# Antibody variants against a DUF4258 domain-containing protein

Target, a DUF4258 domain-containing protein from a Bacillota bacterium: MISEAFIRTCAKHDRLVLSKHALHKMSKEGITYEQVREAIVSGGVMETQHFGKDTKVLFQQGGDRGPEFYVVVAACDPPDVVTVCRVWEDVWALSGQTLKRR

Starting Fv, with heavy (HC) and light (LC) chains each numbered sequentially: VH: EVQLVESGGGLMRPGGSLKLSCAASGFTFSDYSMSWVRQTPEKRLEWVAYISSDGGRTYYADTEKGRFTISRDNAKNTLYLQLSSLKIEDTAMYYCVRLGSPYSKDAYWGQGTSVTVSS VL: DIKMTQSPSSMYASLGERVTFTCKASQDIHKQVSWFQQRPGKSPKTLIYRADKLKDGVPSRFSGSGSGQDYSLTISSLEYEDMGVYFCLQMIIVHQTFGGGTKLELK

A model of the two together, with the target as the first chain:
């Protein structure tokens, strides 16, 4: 079973793979590999998405000013960073410290 | 002691099919993702396919264009590669490779099994 | 489509020499590179993972370095048992790619 805890452990030990799409998005948005890794290690989980047997976990960027981006990770071994996305306020709102879909 | 023993290779004609097996022992097989990597007669190493530890995700190199299927049986500690529509360029030594987990830092390679495709 | 370019394709060196292998990625791979040794007639063995981490049991004369697109493997003092072919591998995306290898031969 691939859990949130497993994904965070893999990120802590630098055992992530990234999709070509995620690498492109990171370059376009100026988001570093370390920022992605840190979001997975310590960022809050915004959402867990289930599409059939496919499970993805969304990790928000940590920070005092609220998250600017989030990381979409496929729950597999090694965990696969599917994409990074900017936070759009018309889609997401803070509920305490965690982004929630509106 | 970690062991990966490949089998099922042989001489084939183009268009044929073959199923490779990799018997794993000395570790908890279901904890590890696995790959097949081949070495051509020119000694180049080419990644072929990947399967996650639970078998839920598979990925393939573009060069086989859907001709190969990776699978695993965690109850039997066995990794498989189904080769179909074989081409002369599929001639290679095929290695079973254990990839890392959060608890292991190293890739481990099997001994290899030889596949030769000729007319 | 991440290309890994190794140079040179072969080299000759004497026992006790310092030997350096290089590997260049077609894009930033964020240190997600492993180095493998293949001795004649044997399957490949991992030496270095994540650019600079020595696998347990590998002699300390081996070291790795690099970042971004440029990576290297160094043998500080060549021993006879180090003869073989050395490969790099990017592991940042699932579609893994290997360098073409560098064959190390004794003078």
């Amino acid at each position: 079973m691939i859990s949130e805890a497993f994904i965070r452990t893999c990120a802590k030990h630098d055992r992530l793979v990234l999709s070509k799409h995620a690498l492109h998005k990171m370059s376009k948005e100026g988001i570093t590999y370390e920022q992605v890794r840190e979001a997975i290690v310590s960022g809050g989980v915004m959402e867990t998405q289930h599409f059939g047997k496919d499970t993805k976990v969304l990790f928000q960027q940590g920070g005092d000013r609220g998250p600017e981006f989030y990381v979409v990770v496929a729950a597999c071994d090694p965990p696969d960073v599917v994409t990074v996305c900017r936070v759009w306020e018309d889609v997401w709102a803070l509920s305490g410290q965690t982004l929630k879909r509106r | 002691e970690v062991q990966l023993v490949e089998s099922g290779g042989g001489l084939m004609r183009p268009g044929g099919s073959l199923k490779l097996s990799c018997a794993a022992s000395g570790f908890t097989f279901s904890d590890y993702s696995m790959s097949w990597v081949r070495q051509t007669p020119e000694k180049r190493l080419e990644w072929v396919a990947y399967i996650s530890s639970d078998g839920g995700r598979t990925y393939y190199a573009d060069t086989e264009k859907g001709r190969f299927t990776i699978s695993r049986d965690n109850a039997k500690n066995t990794l498989y590669l189904q080769l179909s529509s074989l081409k002369i360029e599929d001639t290679a030594m095929y290695y079973c490779v254990r990839l890392g987990s959060p608890y292991s830092k190293d890739a481990y390679w099997g001994q290899g099994t030889s596949v030769t495709v000729s007319s | 489509d991440i290309k890994m370019t190794q140079s040179p394709s072969s080299m000759y060196a004497s026992l006790g020499e310092r030997v350096t292998f290089t590997c260049k990625a077609s894009q930033d791979i964020h240190k997600q590179v492993s180095w493998f040794q293949q001795r004649p007639g044997k399957s490949p063995k991992t030496l270095i993972y994540r650019a600079d981490k020595l696998k347990d049991g590998v002699p300390s004369r081996f070291s790795g370095s690099g970042s971004g697109q440029d990576y290297s493997l160094t043998i500080s003092s060549l021993e006879y048992e180090d003869m073989g072919v050395y490969f790099c591998l990017q592991m940042i995306i699932v579609h893994q790619t290997f360098g073409g290898g560098t064959k190390l031969e004794l003078k």

Every structure and binding effect described here is a computational prediction, not a measurement.

## 1. HC p.Tyr59Met/p.Ser101Arg

Which bin fits this variant: stronger binder, weaker binder or no change?

Weaker, by prediction. HC Tyr59 only grazes target Cys76, while HC Ser101 hydrogen-bonds through its backbone to target Arg15. The variant cannot be placed reliably, so the cause is unclear. The starting design remains the current lead.

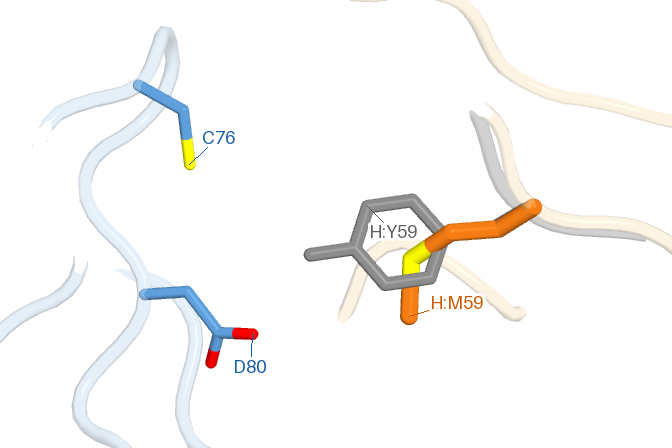
HC p.Tyr59Met overlaid on the earlier pose, with the old side chain gray, the new one orange and target Cys76 and Asp80 blue. The close-ups each come from a single predicted structure, whose polar contacts are dashed; only those that persist from model to model count as bonds in the text.

## 2. HC p.Tyr50Trp/p.Pro102Thr

Does this variant bind better or worse than the current lead?

Worse; predicted binding drops. HC Tyr50 hydrogen-bonds to the target's Asp77 backbone and rests against Pro78, and HC Pro102 meets target Phe6. No dependable pose emerges, but losing the tyrosine hydroxyl or proline's rigidity could be responsible.

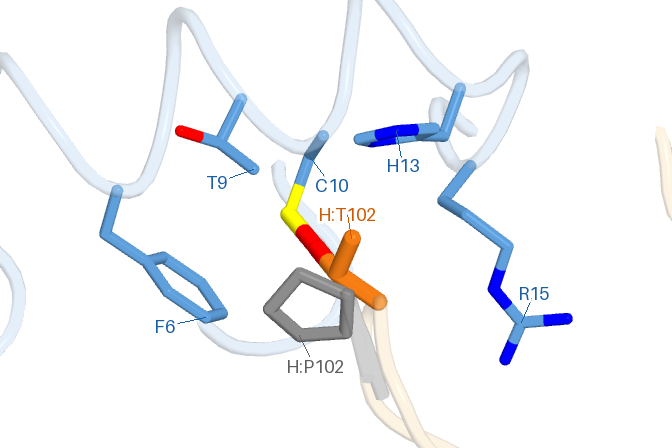
HC p.Pro102Thr with target Phe6, His13 and Arg15.

## 3. LC p.Ile92Leu/p.Ile93Tyr

True or false: this variant would outperform the current lead?

False; it is predicted to underperform badly. In CDR-L3, LC Ile92 shares a backbone hydrogen bond with target Leu18, and LC Ile93 lies against target Lys20. The new contacts are uncertain; removing two β-branched residues may disturb the backbone pairing.

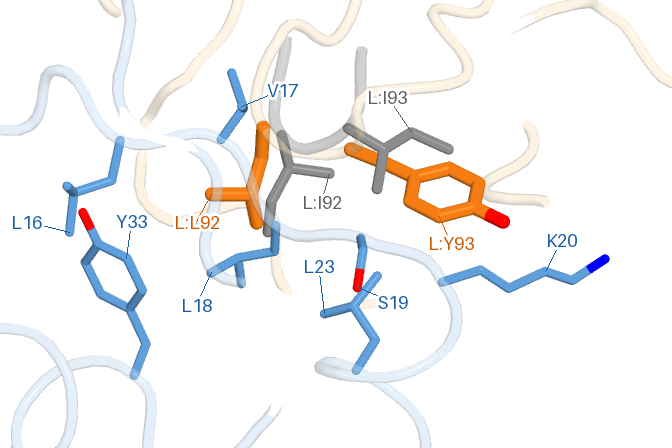
LC p.Ile92Leu/p.Ile93Tyr with target Leu16 through Lys20, Leu23 and Tyr33.

## 4. HC p.Arg57Gly/LC p.Val94Lys

True or false: these substitutions make a weaker binder?

False; modelled binding strengthens, and this becomes the current lead. LC Lys94 keeps valine's contact with target Val17 and adds a salt bridge to target Asp80. HC Gly57 gives up arginine's contact with target Cys76, while HC Pro102 gains a backbone hydrogen bond to target His13. The new charge pair plausibly helps, though neither substitution is tested alone.

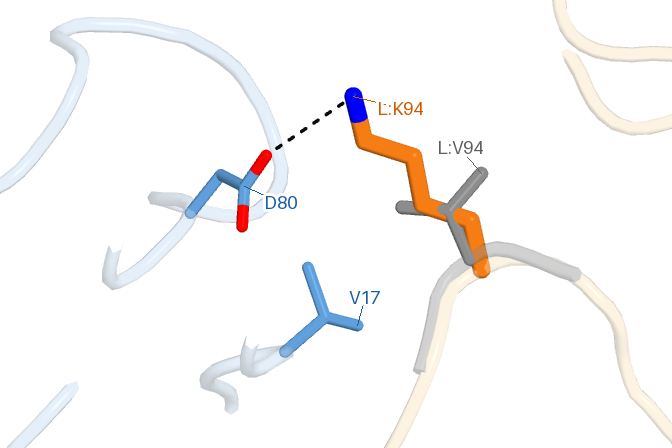
LC p.Val94Lys with target Val17 and Asp80.

## 5. HC p.Tyr59Ala/LC p.Ile92Pro

What does this pair do to the interaction?

It greatly loosens the predicted interaction. HC Tyr59 has no stable contact to lose, whereas LC Ile92 pairs with the target's Leu18 backbone and nestles against Leu18 and Leu23. Proline lacks an amide hydrogen and constrains the backbone, so it may break that pairing, although no reliable pose confirms this.

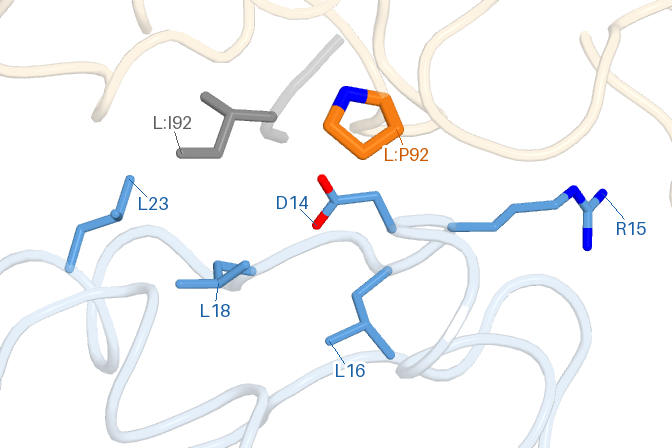
LC p.Ile92Pro overlaid on the earlier pose, near target Leu16, Leu18 and Leu23.

## 6. HC p.Ser33Gly/LC p.Ile93Gly

Is this variant likely to hurt the interaction?

Yes, the expected damage is large. HC Ser33 only brushes target Arg15, and LC Ile93 leans on target Lys20. The variant's placement is unresolved; the glycines may cost packing and make their loops too flexible.

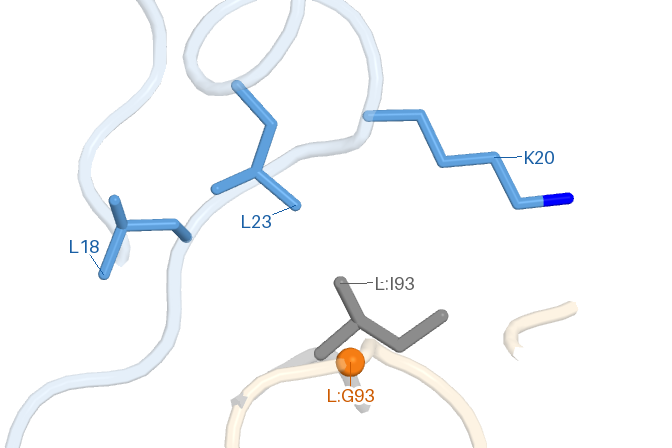
LC p.Ile93Gly overlaid on the earlier pose, near target Leu18, Lys20 and Leu23.

## 7. HC p.Tyr50Val/p.Ser52Arg

Stronger, weaker or unchanged: where does this variant belong?

Among the weaker predicted binders. HC Val50 loses tyrosine's packing against target Asp77 and Pro78, probably because it is too short. HC Arg52 touches Asp77, as serine does, without forming a salt bridge. Elsewhere, LC Ile92 reaches target Tyr33 and LC Lys94 leaves target Val17.

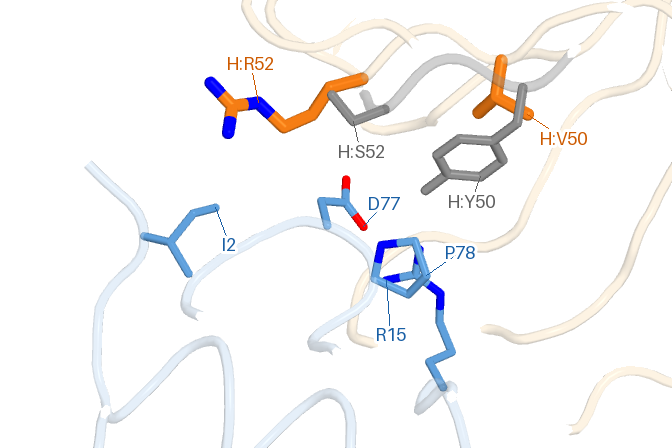
HC p.Tyr50Val/p.Ser52Arg with target Ile2, Arg15, Asp77 and Pro78.

## 8. HC p.Gly57Asn/p.Ser101Glu

Before ordering this variant, should you expect better or worse binding?

Better; computed binding improves, making it the current lead. Where glycine makes no lasting contact, HC Asn57 meets target Cys76 and hydrogen-bonds to the target's Asp77 backbone. HC Glu101, like serine, only skims target Arg15, and HC Pro102 loses its bond to target His13. Both the new hydrogen bond and charge attraction to Arg15 could contribute.

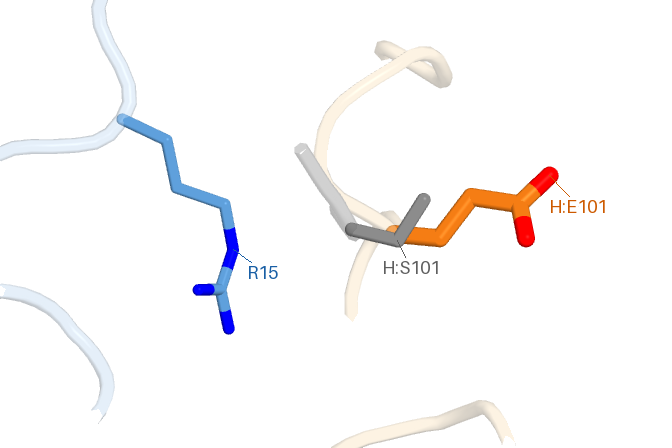
HC p.Ser101Glu with target Arg15.

## 9. HC p.Ser33Thr/p.Tyr50Trp/p.Glu101Ser

True or false: this trio would beat the current lead?

False; predicted binding falls sharply. HC Thr33 gains a hydrogen bond to target Arg15, but HC Trp50 loses the bond to the target's Asp77 backbone, retaining only Pro78. HC Ser101 grazes target His13 instead of Arg15, and HC Asp54 now lies near the like-charged Asp77. The changes around Asp77 may outweigh the gain.

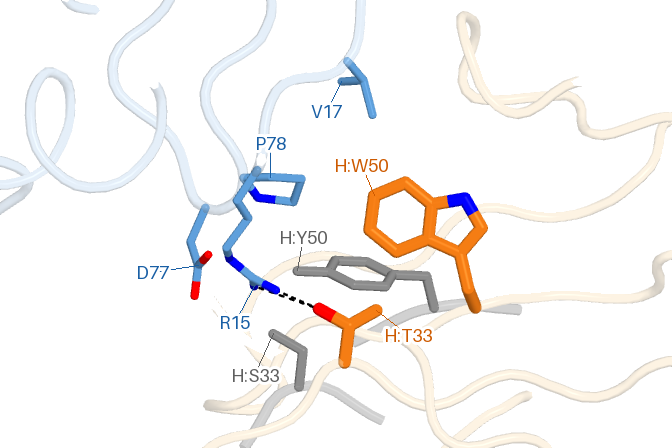
HC p.Ser33Thr/p.Tyr50Trp with target Arg15, Val17, Asp77 and Pro78.

## 10. LC p.His30Trp/p.Gln32Lys/p.Ile93Thr

True or false: these substitutions weaken binding?

False; the variant is predicted to bind more strongly and becomes the current lead. LC Trp30 keeps histidine's contacts with target Met26 and Tyr33 and adds Thr32. LC Lys32 retains glutamine's packing against target Tyr33, adding a salt bridge to target Asp14 and hydrogen bonds to Tyr33 and the Asp14 and Leu16 backbones.

This network suits lysine's ammonium group and may, with the larger ring, offset some costs: LC Thr93 only brushes target Lys20, LC Lys94 leaves target Val17, and HC Asp54 approaches target Asp77.

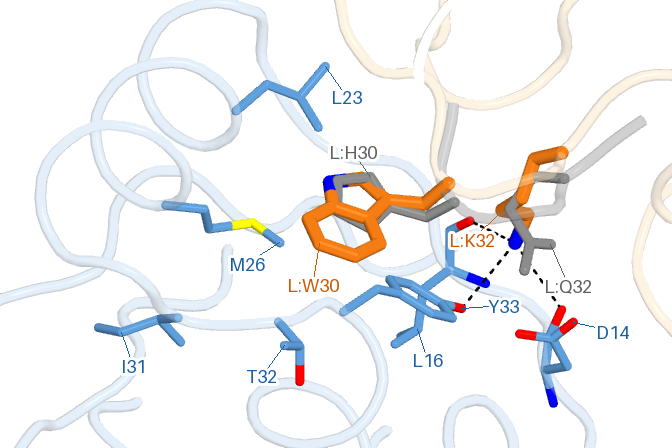
LC p.His30Trp/p.Gln32Lys with target Asp14, Leu16, Met26, Thr32 and Tyr33.

## 11. HC p.Tyr50Trp/p.Asn57Arg

How does this pair affect the interaction?

The modelled interaction loosens greatly. Both hydrogen bonds to the target's Asp77 backbone disappear: HC Trp50 scarcely reaches target Pro78, and HC Arg57 keeps only target Cys76. The pose shifts, perhaps to accommodate the bulk, and new contacts, including a salt bridge from LC Asp1 to target Lys20, apparently cannot compensate.

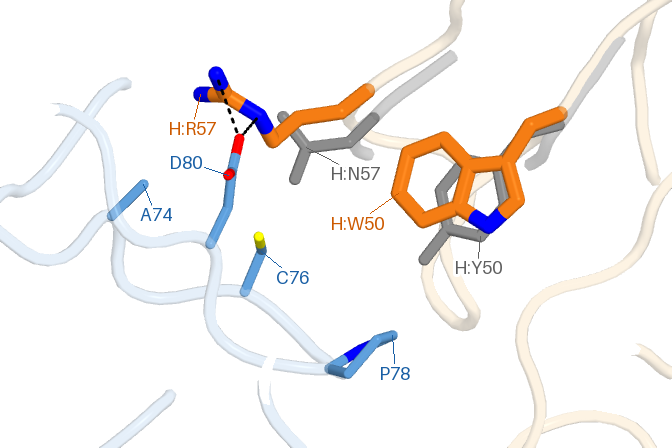
HC p.Tyr50Trp/p.Asn57Arg with target Ala74, Cys76, Pro78 and Asp80, the earlier binder overlaid on the new pose.

## 12. HC p.Gly56Ser/HC p.Glu101Ser/LC p.Met91Gly

Could you say whether these substitutions are likely to hurt?

Yes, they are predicted to hurt binding. HC Ser101 loses glutamate's packing against target Arg15, although HC Gly100 gains a backbone hydrogen bond there. HC position 56 still has no steady partner, and LC position 91 still grazes target Val17. The contacts do not establish a cause.

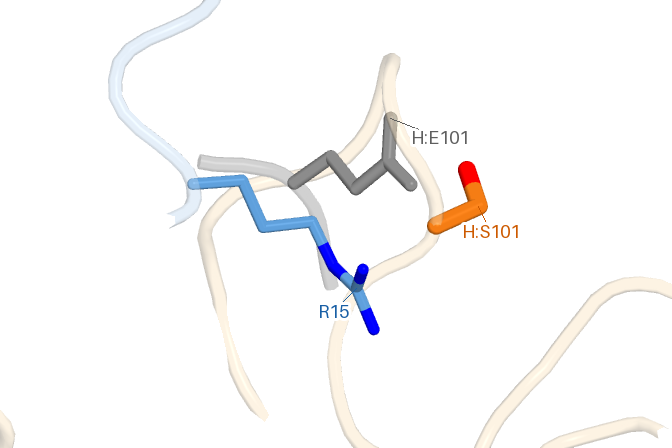
HC p.Glu101Ser with target Arg15, the earlier binder overlaid on the new pose.

## 13. HC p.Glu101Ser/LC p.Lys55Ala/LC p.Met91Gly

How would you sort this variant: stronger, weaker or no change?

Essentially no predicted change, so the current lead stays. HC Ser101 again loosens contact with target Arg15, LC Gly91 still grazes target Val17, and LC position 55 engages nothing either way. HC Glu101 and LC Met91 therefore look dispensable, casting suspicion on HC p.Gly56Ser in variant 12, unless LC p.Lys55Ala compensates here.

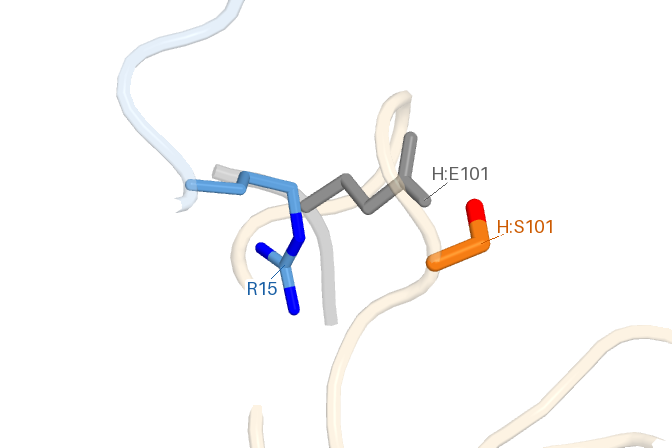
HC p.Glu101Ser beside target Arg15, with the earlier binder superposed on the new pose.

## 14. HC p.Tyr50Val/LC p.Thr93Asp

If you order this variant, should it bind better or worse?

Far worse, according to the prediction. HC Val50 forfeits tyrosine's contacts with target Asp77 and Pro78, and HC Asn57 stops packing against Asp77. LC Asp93 forms no salt bridge with target Lys20, merely skimming target Val17 and Leu18. New links from HC Ser33 to target Arg15 and LC Arg50 to target Glu34 seem insufficient.

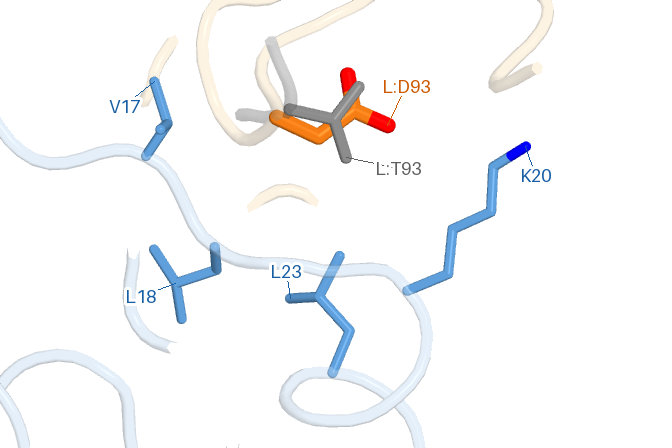
LC p.Thr93Asp with target Val17, Leu18, Lys20 and Leu23.

## 15. LC p.Gln27Tyr/p.Lys32Tyr/p.Lys94Val

True or false: this variant would outdo the current lead?

False; it is expected to bind less well. LC Tyr27 extends glutamine's contact with target Lys20 to Leu23 and His24. However, LC Tyr32 holds only target Tyr33, dropping Asp14 and Leu16, and LC Val94 loses target Asp80. Extra packing appears a poor trade for two salt bridges and the backbone hydrogen bonds.

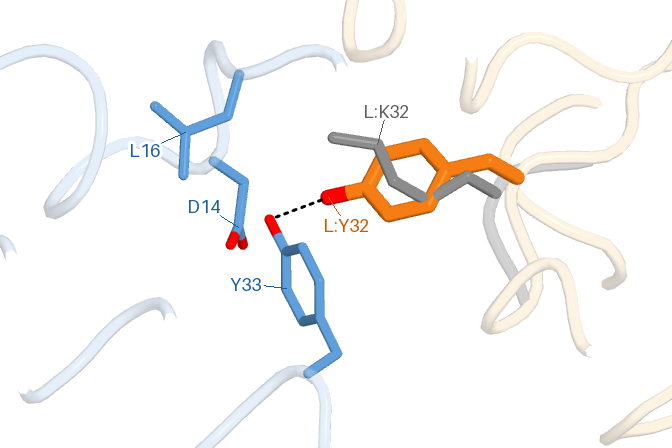
LC p.Lys32Tyr with target Asp14, Leu16 and Tyr33.

## 16. HC p.Ser33Asn/HC p.Tyr50Ile/LC p.Asp28Gly

What happens to the interaction with these substitutions?

It is computed to loosen severely. HC Ile50 loses tyrosine's hold on target Asp77 and Pro78. The other contacts are marginal: HC position 33 shifts from target Arg15 to Asp77 and Pro78, and LC position 28 stays near target Leu23. Losing tyrosine is a plausible cause, though not isolated.

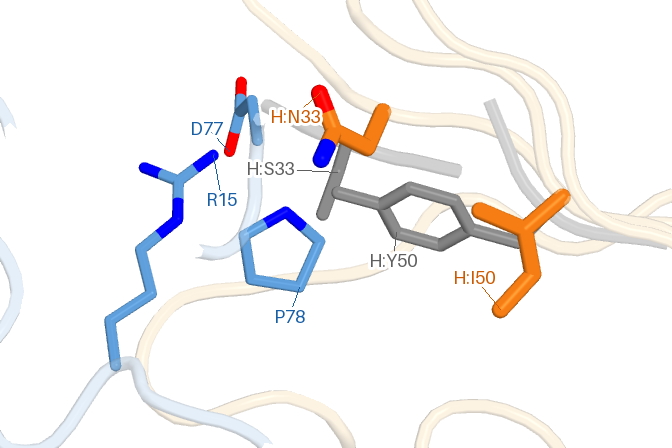
HC p.Ser33Asn/p.Tyr50Ile with target Arg15, Asp77 and Pro78.

## What the target wants

Variant 10 is the overall best, with a confidently modelled interface and far better predicted binding than the start. It carries HC p.Arg57Asn/p.Ser101Glu and LC p.His30Trp/p.Gln32Lys/p.Ile93Thr/p.Val94Lys.

Its sequence: VH: EVQLVESGGGLMRPGGSLKLSCAASGFTFSDYSMSWVRQTPEKRLEWVAYISSDGGNTYYADTEKGRFTISRDNAKNTLYLQLSSLKIEDTAMYYCVRLGEPYSKDAYWGQGTSVTVSS VL: DIKMTQSPSSMYASLGERVTFTCKASQDIWKKVSWFQQRPGKSPKTLIYRADKLKDGVPSRFSGSGSGQDYSLTISSLEYEDMGVYFCLQMITKHQTFGGGTKLELK

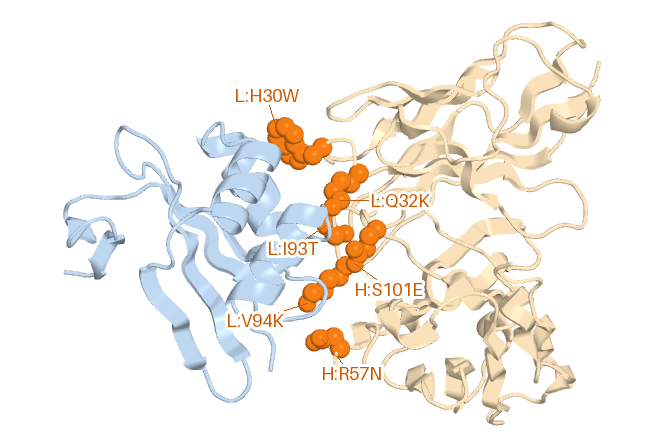
The final complex, with the target pale blue, the binder pale orange and side chains differing from the start as orange spheres.

Because substitutions always come in groups, individual preferences are inferred. The predictions favor lysines at LC 32 and 94, facing target Asp14 and Asp80, and a broad aromatic ring at LC 30 over target Met26, Thr32 and Tyr33. They favor LC Ile92 paired with the target's Leu18 backbone, followed by a β-branched isoleucine or threonine at LC 93. HC Tyr50 and Asn57 supply hydrogen bonds to the target's Asp77 backbone, while HC Glu101 seems optional.

The predictions argue against proline at LC 92, glycine at LC 93 and trading the two lysines for packing. Above all, they favor keeping HC Tyr50: every variant with tryptophan, valine or isoleucine there fares worse.